Researcher: The target is the preprotein translocase subunit SecD from Photorhabdus, possibly a single domain of it.

Target sequence: MRSLLVIMLLLSVITGCSSNPDKQVQIEQGLKFAFSSGDKFILTQACTAQIDYLGADESGNNQLAIVVKKDKPCFPHLDTLINKNVGSQVTISFKGIPIISNTIQTALGPSFRMSIKDTEQAMNIVNALKN

Starting minibinder: QSAKEARKEFRKRYRKFLKRFRKKYGKGYKKHLRRLIKFYRKNGAKTDDELLEKLEDYLENAGLYPSPDD

Here is the predicted structure of the unmutated complex.
Amino acid sequence: MRSLLVIMLLLSVITGCSSNPDKQVQIEQGLKFAFSSGDKFILTQACTAQIDYLGADESGNNQLAIVVKKDKPCFPHLDTLINKNVGSQVTISFKGIPIISNTIQTALGPSFRMSIKDTEQAMNIVNALKN
Amino acid sequence: QSAKEARKEFRKRYRKFLKRFRKKYGKGYKKHLRRLIKFYRKNGAKTDDELLEKLEDYLENAGLYPSPDD
Repeated sequence: MRSLLVIMLLLSVITGCSSNPDKQVQIEQGLKFAFSSGDKFILTQACTAQIDYLGADESGNNQLAIVVKKDKPCFPHLDTLINKNVGSQVTISFKGIPIISNTIQTALGPSFRMSIKDTEQAMNIVNALKN
Repeated sequence: QSAKEARKEFRKRYRKFLKRFRKKYGKGYKKHLRRLIKFYRKNGAKTDDELLEKLEDYLENAGLYPSPDD
């Protein structure tokens, strides 16, 4: 019985809490912007004024045009985080799957583009955020 | 390969890049390009060759970028 108790204690230590709460549940609600600073922003359908699929570019990458609503919890919040993190990495995830990881070179404005290699992912994002 | 030939190849490569960049980013491309050049000069692109390499990589691989017309 003592060996089972030690094994159960080891299992509870192994369960690592850090990877669970942030990534699994909230991600289904939109595009998660995770900044290397630890800041995050979730672009929900409610914050999306418009999303359009523009087709593939010459390299076969799918282009999305996104307009974020100007309401305070939407574009102003995202804009603050983007400007704070110029020169740093941002990772954009959809349903827990990283899609884009880039250094931020410049402010985006309320209207920006995403270039996505996987066509099915691109269309799933459009369908999730389209009003 | 002379210095003169290298400058000629660089200018040809830059014009080719610029044509592609303008096609992708539309009428507003100049402002966006100026911002990128400013950023890369501040962040490690010390030579013109290094700058063009960064710009070409951005054009090819940037997943997130400003709308060309806004």

Modeller: Every structure and outcome here comes from computational prediction, not from measurement.

Researcher: The first round is I37K, in the binder's second helix, where I37 has no steady target contact. True or false: predicted binding changes very little.

Modeller: False; it deteriorates sharply, and no reliable bound arrangement emerges. Target contacts don't explain this. Perhaps the isoleucine supports the binder's own fold, which a charged lysine could disturb.

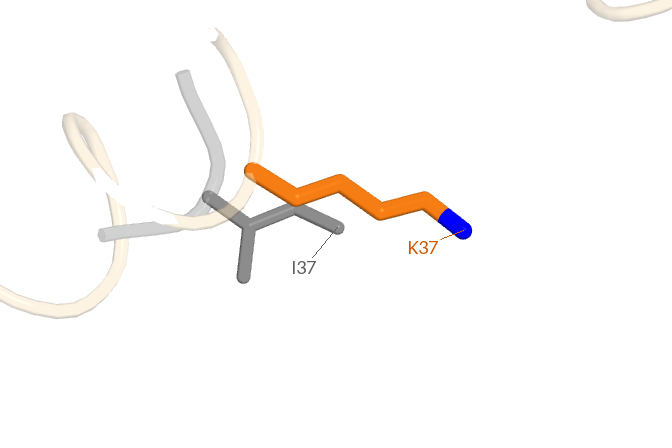
The I37K site, with no target residue near enough to draw; close-ups show the old side chain in gray, the new in orange and target residues in blue. Only one of the repeated predictions is pictured each time, with dashes for its possible hydrogen bonds; the discussion ignores those that don't recur across predictions.

Researcher: Next door, L36 rests against the target's Q105. Is predicted binding gained or reduced with L36A?

Modeller: Greatly reduced. Alanine makes no lasting contact, probably because it is too short. The binder's K23 now meets target E58 and its K24 forms a salt bridge with target D57, without making up the loss.

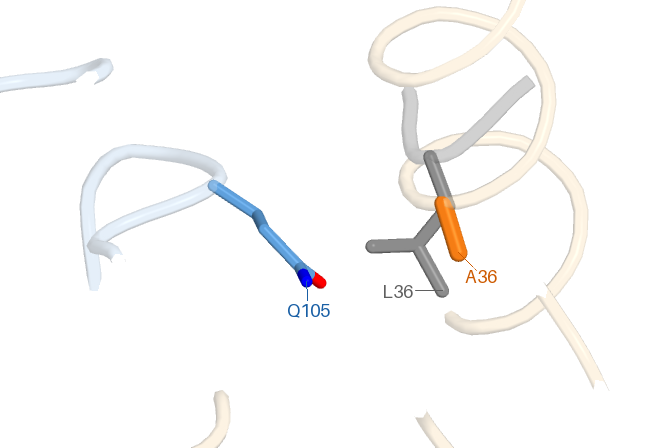
L36A beside target Q105.

Researcher: The binder's loop residue G63 hydrogen-bonds through its backbone to target N102 and S115. Should G63P be considered a predicted downgrade?

Modeller: No, an upgrade, and it becomes the best design so far. Proline keeps the S115 bond and lies against target I100 and N102, while binder S67 gains bonds to the backbone of target S111 and F112. The ring probably adds nonpolar contact and steadies the loop ahead of the binder's strand.

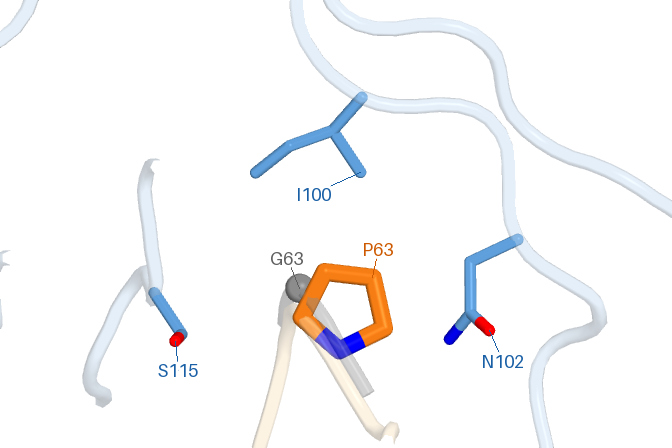
G63P with target I100, N102 and S115.

Researcher: Now F39W with P66E. The binder's F39, in the second helix, contacts target V86, G87 and Q105, and its strand residue P66 contacts target L108. True or false: the pair barely changes predicted binding.

Modeller: False; it falls steeply, with no convincing complex. Tryptophan may be too bulky, or glutamate may sit poorly against leucine, but this round cannot separate them.

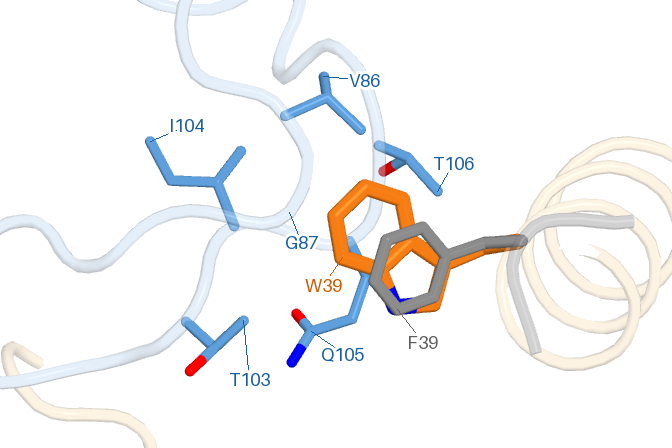
F39W overlaid on the earlier design's pose, with target V86, G87 and Q105.

Researcher: Binder P63 touches target I100 and N102 and bonds to the S115 backbone. Does P63S gain or reduce predicted binding?

Modeller: It reduces it heavily, leaving the binder's placement uncertain. Serine gives up the ring's packing and rigidity. Glycine also lacks these yet has a defined interface, so that is probably only part of the explanation.

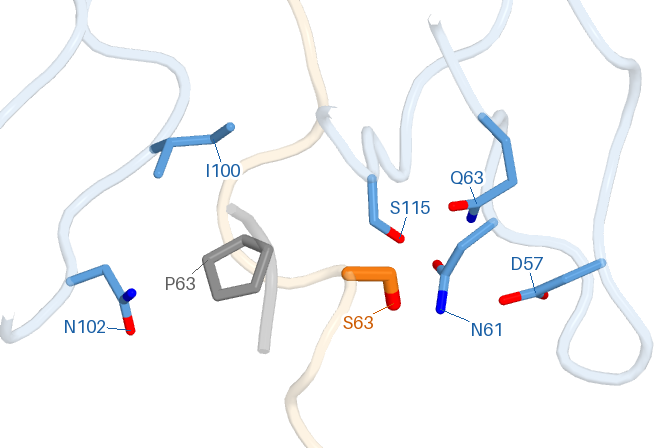
P63S overlaid on the earlier design's pose, with target I100, N102 and S115.

Researcher: Binder H32, in the second helix, grazes target T106, and Y58, in the third, leans on target Q105. Is H32N with Y58Q a predicted downgrade from the best design so far?

Modeller: Yes, a large one. N32 has no steady contact and Q58 only brushes Q105. Binder F39 loses target V86, though P66 picks up target T106. Losing the tyrosine's broad face is a plausible cause, but neither swap is tested alone.

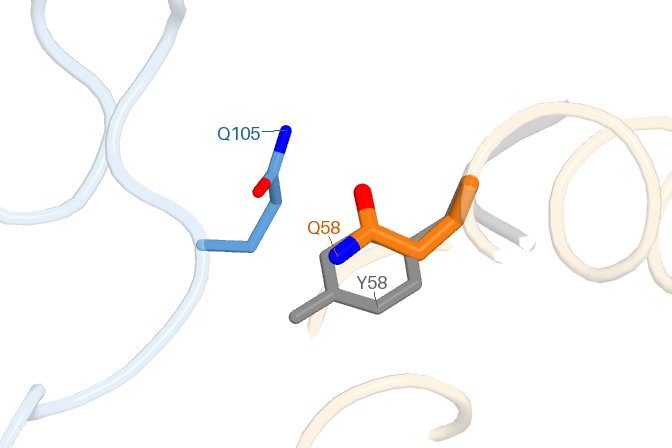
Y58Q beside target Q105.

Researcher: On the binder's strand, Y65 hydrogen-bonds to target Q63, pairs backbones with target R113 and packs against it. True or false: Y65E leaves predicted binding much as it is.

Modeller: False; it deteriorates. Only the backbone pairing survives, and binder S67 loses a bond to the target's S111 backbone. Glutamate might seem a natural partner for arginine, but no salt bridge appears, and it apparently replaces neither the ring nor the hydroxyl.

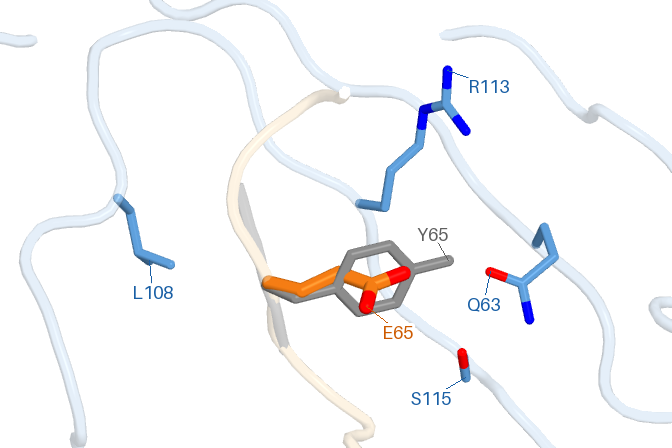
Y65E with target Q63, R113 and S115.

Researcher: In the best design so far, L36 touches target Q105 and T106. Is predicted binding gained or reduced with L36K?

Modeller: Sharply reduced, with no dependable docking. Lysine has the length that alanine lacks, so the position seems to need nonpolar bulk as well as reach.

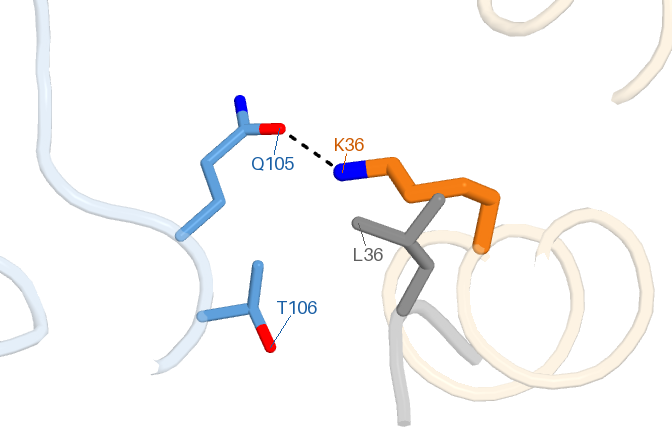
L36K with target Q105 and T106.

Researcher: Would F39M count as a predicted downgrade? It replaces the binder's ring against target V86, G87 and Q105.

Modeller: Yes, a severe one, and the binder has no clear placement. Methionine is hydrophobic too, but its flexible chain probably cannot cover this patch as a flat ring does.

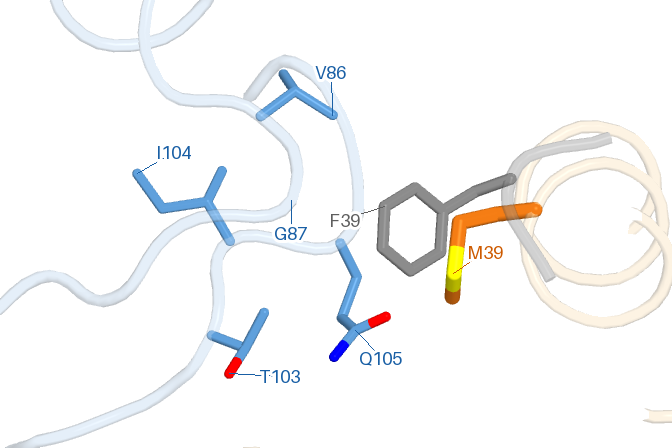
F39M with target V86, G87 and Q105.

Researcher: Take F39Y, at the same contact with target V86, G87 and Q105. True or false: predicted binding changes very little.

Modeller: True. Tyrosine keeps all those contacts, which suggests that the ring matters and the hydroxyl is merely tolerated. The best design so far retains phenylalanine.

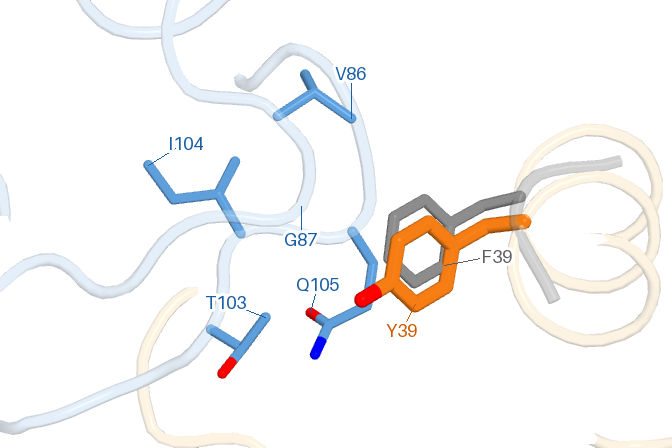
F39Y with target V86, G87 and Q105.

Researcher: Binder Y65 bonds to target Q63 and both pairs with and lies along target R113. Is predicted binding gained or reduced with Y65F?

Modeller: Reduced. Phenylalanine preserves the R113 interactions but has no hydroxyl to offer Q63. Glutamate loses that bond as well, so it probably contributes.

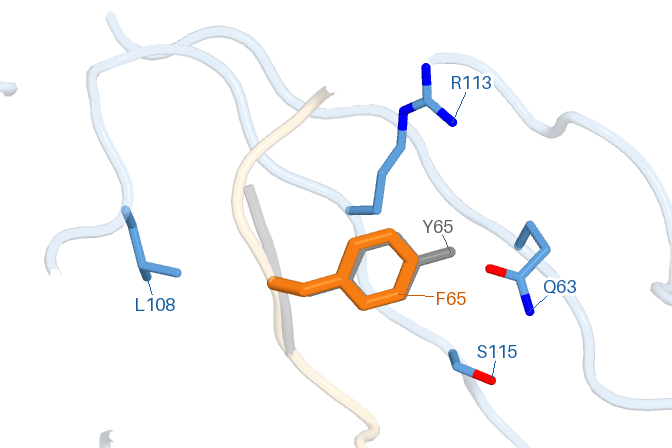
Y65F with target Q63, R113 and S115.

Researcher: Just past the binder's strand, S67 pairs backbones with target S111, and its side chain bonds to S111 and the target's F112 backbone. Is S67F a predicted downgrade?

Modeller: No, an upgrade, and it is carried forward. F67 keeps the backbone pairing and settles against target R113, which binder P68 no longer touches, while binder D70 gains a salt bridge to R113. A ring along the arginine and a nearby negative charge seem to outweigh serine's bonds.

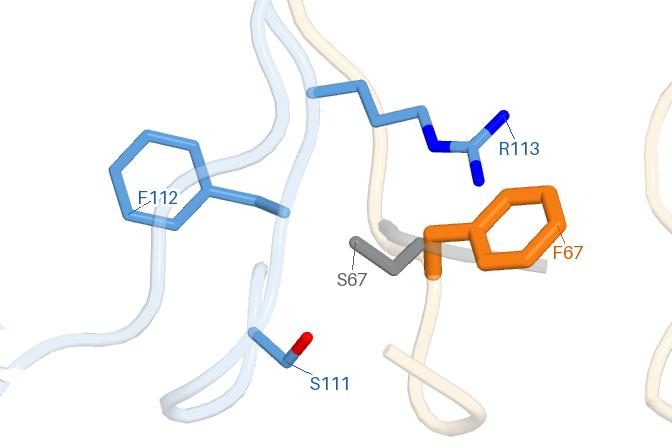
S67F with target S111, F112 and R113.

Researcher: Next come Y40H and A62N together. The binder's Y40, in the second helix, rests on target Q105, and its loop residue A62 grazes target S115. True or false: predicted binding hardly moves.

Modeller: False; it improves, and both swaps join the best design so far. H40 hydrogen-bonds to Q105, and N62 to target N102. Both suit the target's amide side chains, though this round cannot divide the credit.

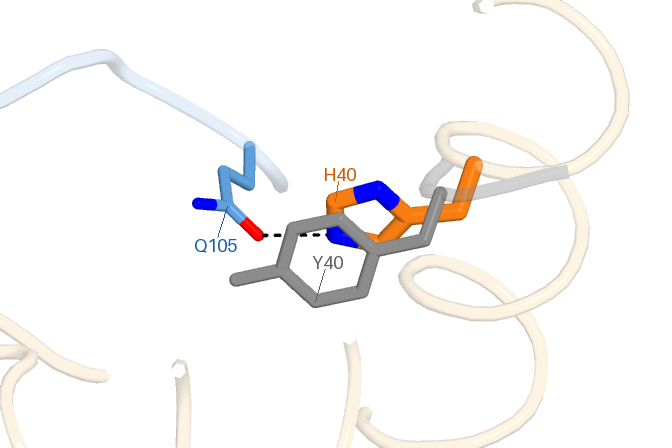
Y40H beside target Q105.

Researcher: With binder N62 bonded to target N102, does N62L gain or reduce predicted binding?

Modeller: It reduces it drastically, and no trustworthy complex remains. Leucine is similar in size but cannot make that bond. Alanine is tolerated without it, so nonpolar bulk in a polar spot is probably part of the cost.

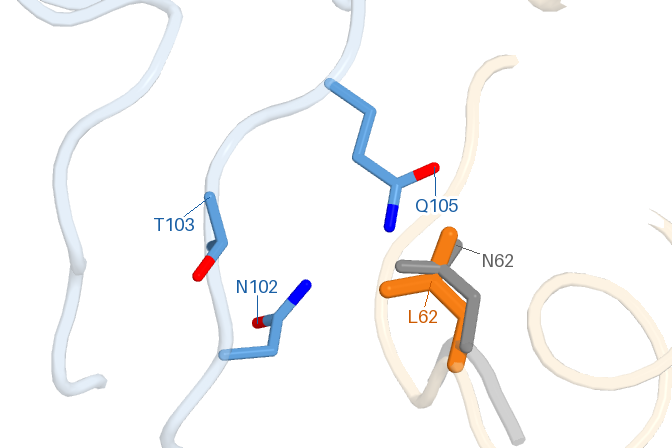
N62L with target N102, T103 and Q105.

Researcher: Binder Y58 contacts target Q105, and L64, on the binder's strand, nestles among target I92, L108 and F112. Should Y58N with L64Q be considered a predicted downgrade?

Modeller: Yes, a major one, with no settled binding mode. Glutamine brings a polar group to a hydrophobic cluster, and asparagine removes the ring from Q105. Either could be responsible.

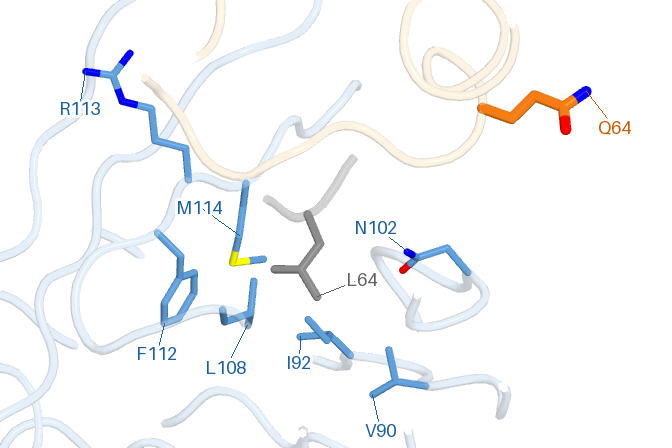
L64Q overlaid on the earlier design's pose, with target I92, L108 and F112.

Researcher: Now F39M with P68Y. Binder F39 covers target V86, G87 and Q105, while P68, in the tail, just reaches target S111. True or false: predicted binding changes very little.

Modeller: False; it drops a long way. M39 only skims target Q105, and Y68 target A107. Binder L36 loses target Q105 and T106, and the D70 salt bridge disappears. F39M alone is very damaging in an earlier design, so it may well suffice here, leaving P68Y's effect unknown.

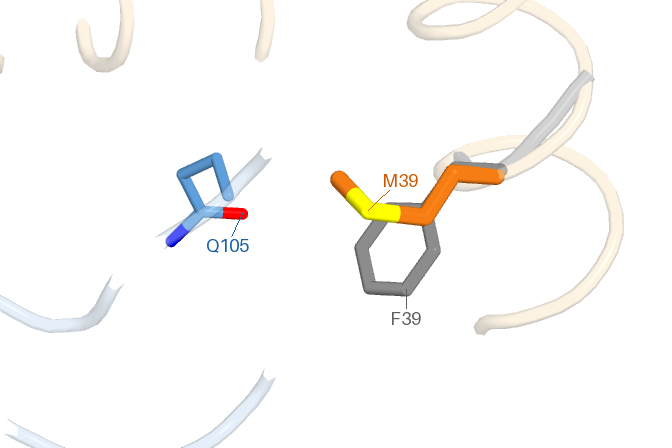
F39M beside target Q105, with the old binder overlaid on the new pose.

Researcher: Binder H40 hydrogen-bonds to target Q105. Is predicted binding gained or reduced with H40A?

Modeller: Neither; it is essentially unchanged, and histidine stays. Alanine has no steady contact, while binder F67 gains a backbone bond to target S111. The histidine's bond looks dispensable, which hints that A62N drives the earlier paired gain, although removing Y40 could also matter.

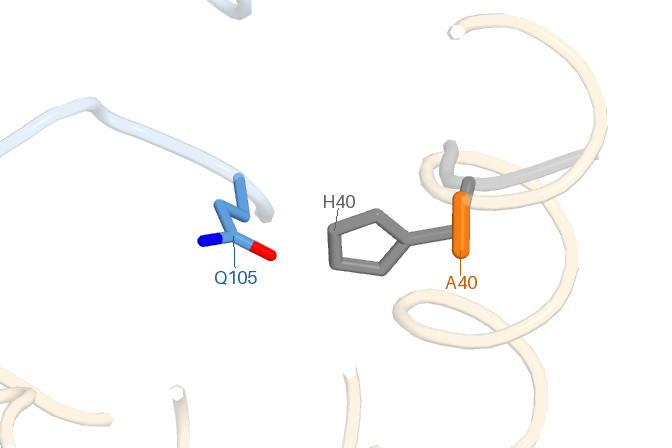
H40A beside target Q105.

Researcher: Which design is best overall?

Modeller: The one carrying Y40H, A62N, G63P and S67F. It is predicted to bind far better than the start, with a confidently modelled interface.

Final sequence: QSAKEARKEFRKRYRKFLKRFRKKYGKGYKKHLRRLIKFHRKNGAKTDDELLEKLEDYLENNPLYPFPDD

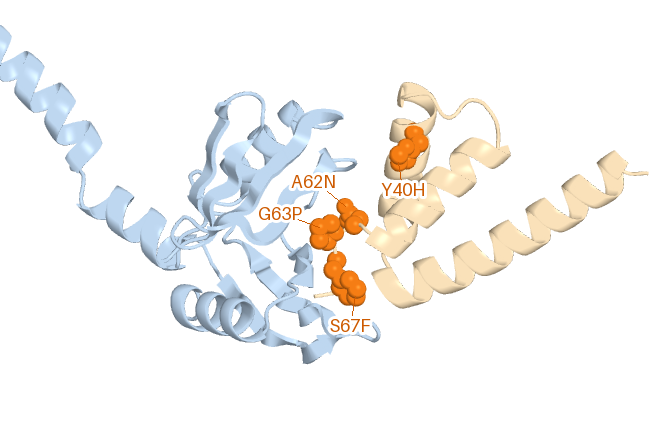
The whole final complex, with the target in pale blue, the binder in pale orange and side chains that differ from the start as orange spheres.

Researcher: What does this target want from a binder?

Modeller: The predictions favor a short strand and its flanking loops pairing backbones with target S111, R113 and S115. Along that stretch of the binder, they favor asparagine at 62 for target N102, proline at 63 against target I100, tyrosine at 65 with its hydroxyl for target Q63, and phenylalanine at 67 on target R113, with D70 supplying the opposite charge. Binder L64 and P66 cover the hydrophobic patch around target L108, though they are only changed in pairs with other positions.

On the helices, the predictions favor leucine at 36 and phenylalanine or tyrosine at 39, gathered around target Q105 with binder Y58, whose own contribution is not isolated. Position 40 accepts histidine or alanine. They disfavor shrinking or charging 36, methionine at 39, leucine at 62, serine at 63, glutamate or phenylalanine at 65, and lysine at 37, even though that position has no steady contact with the target.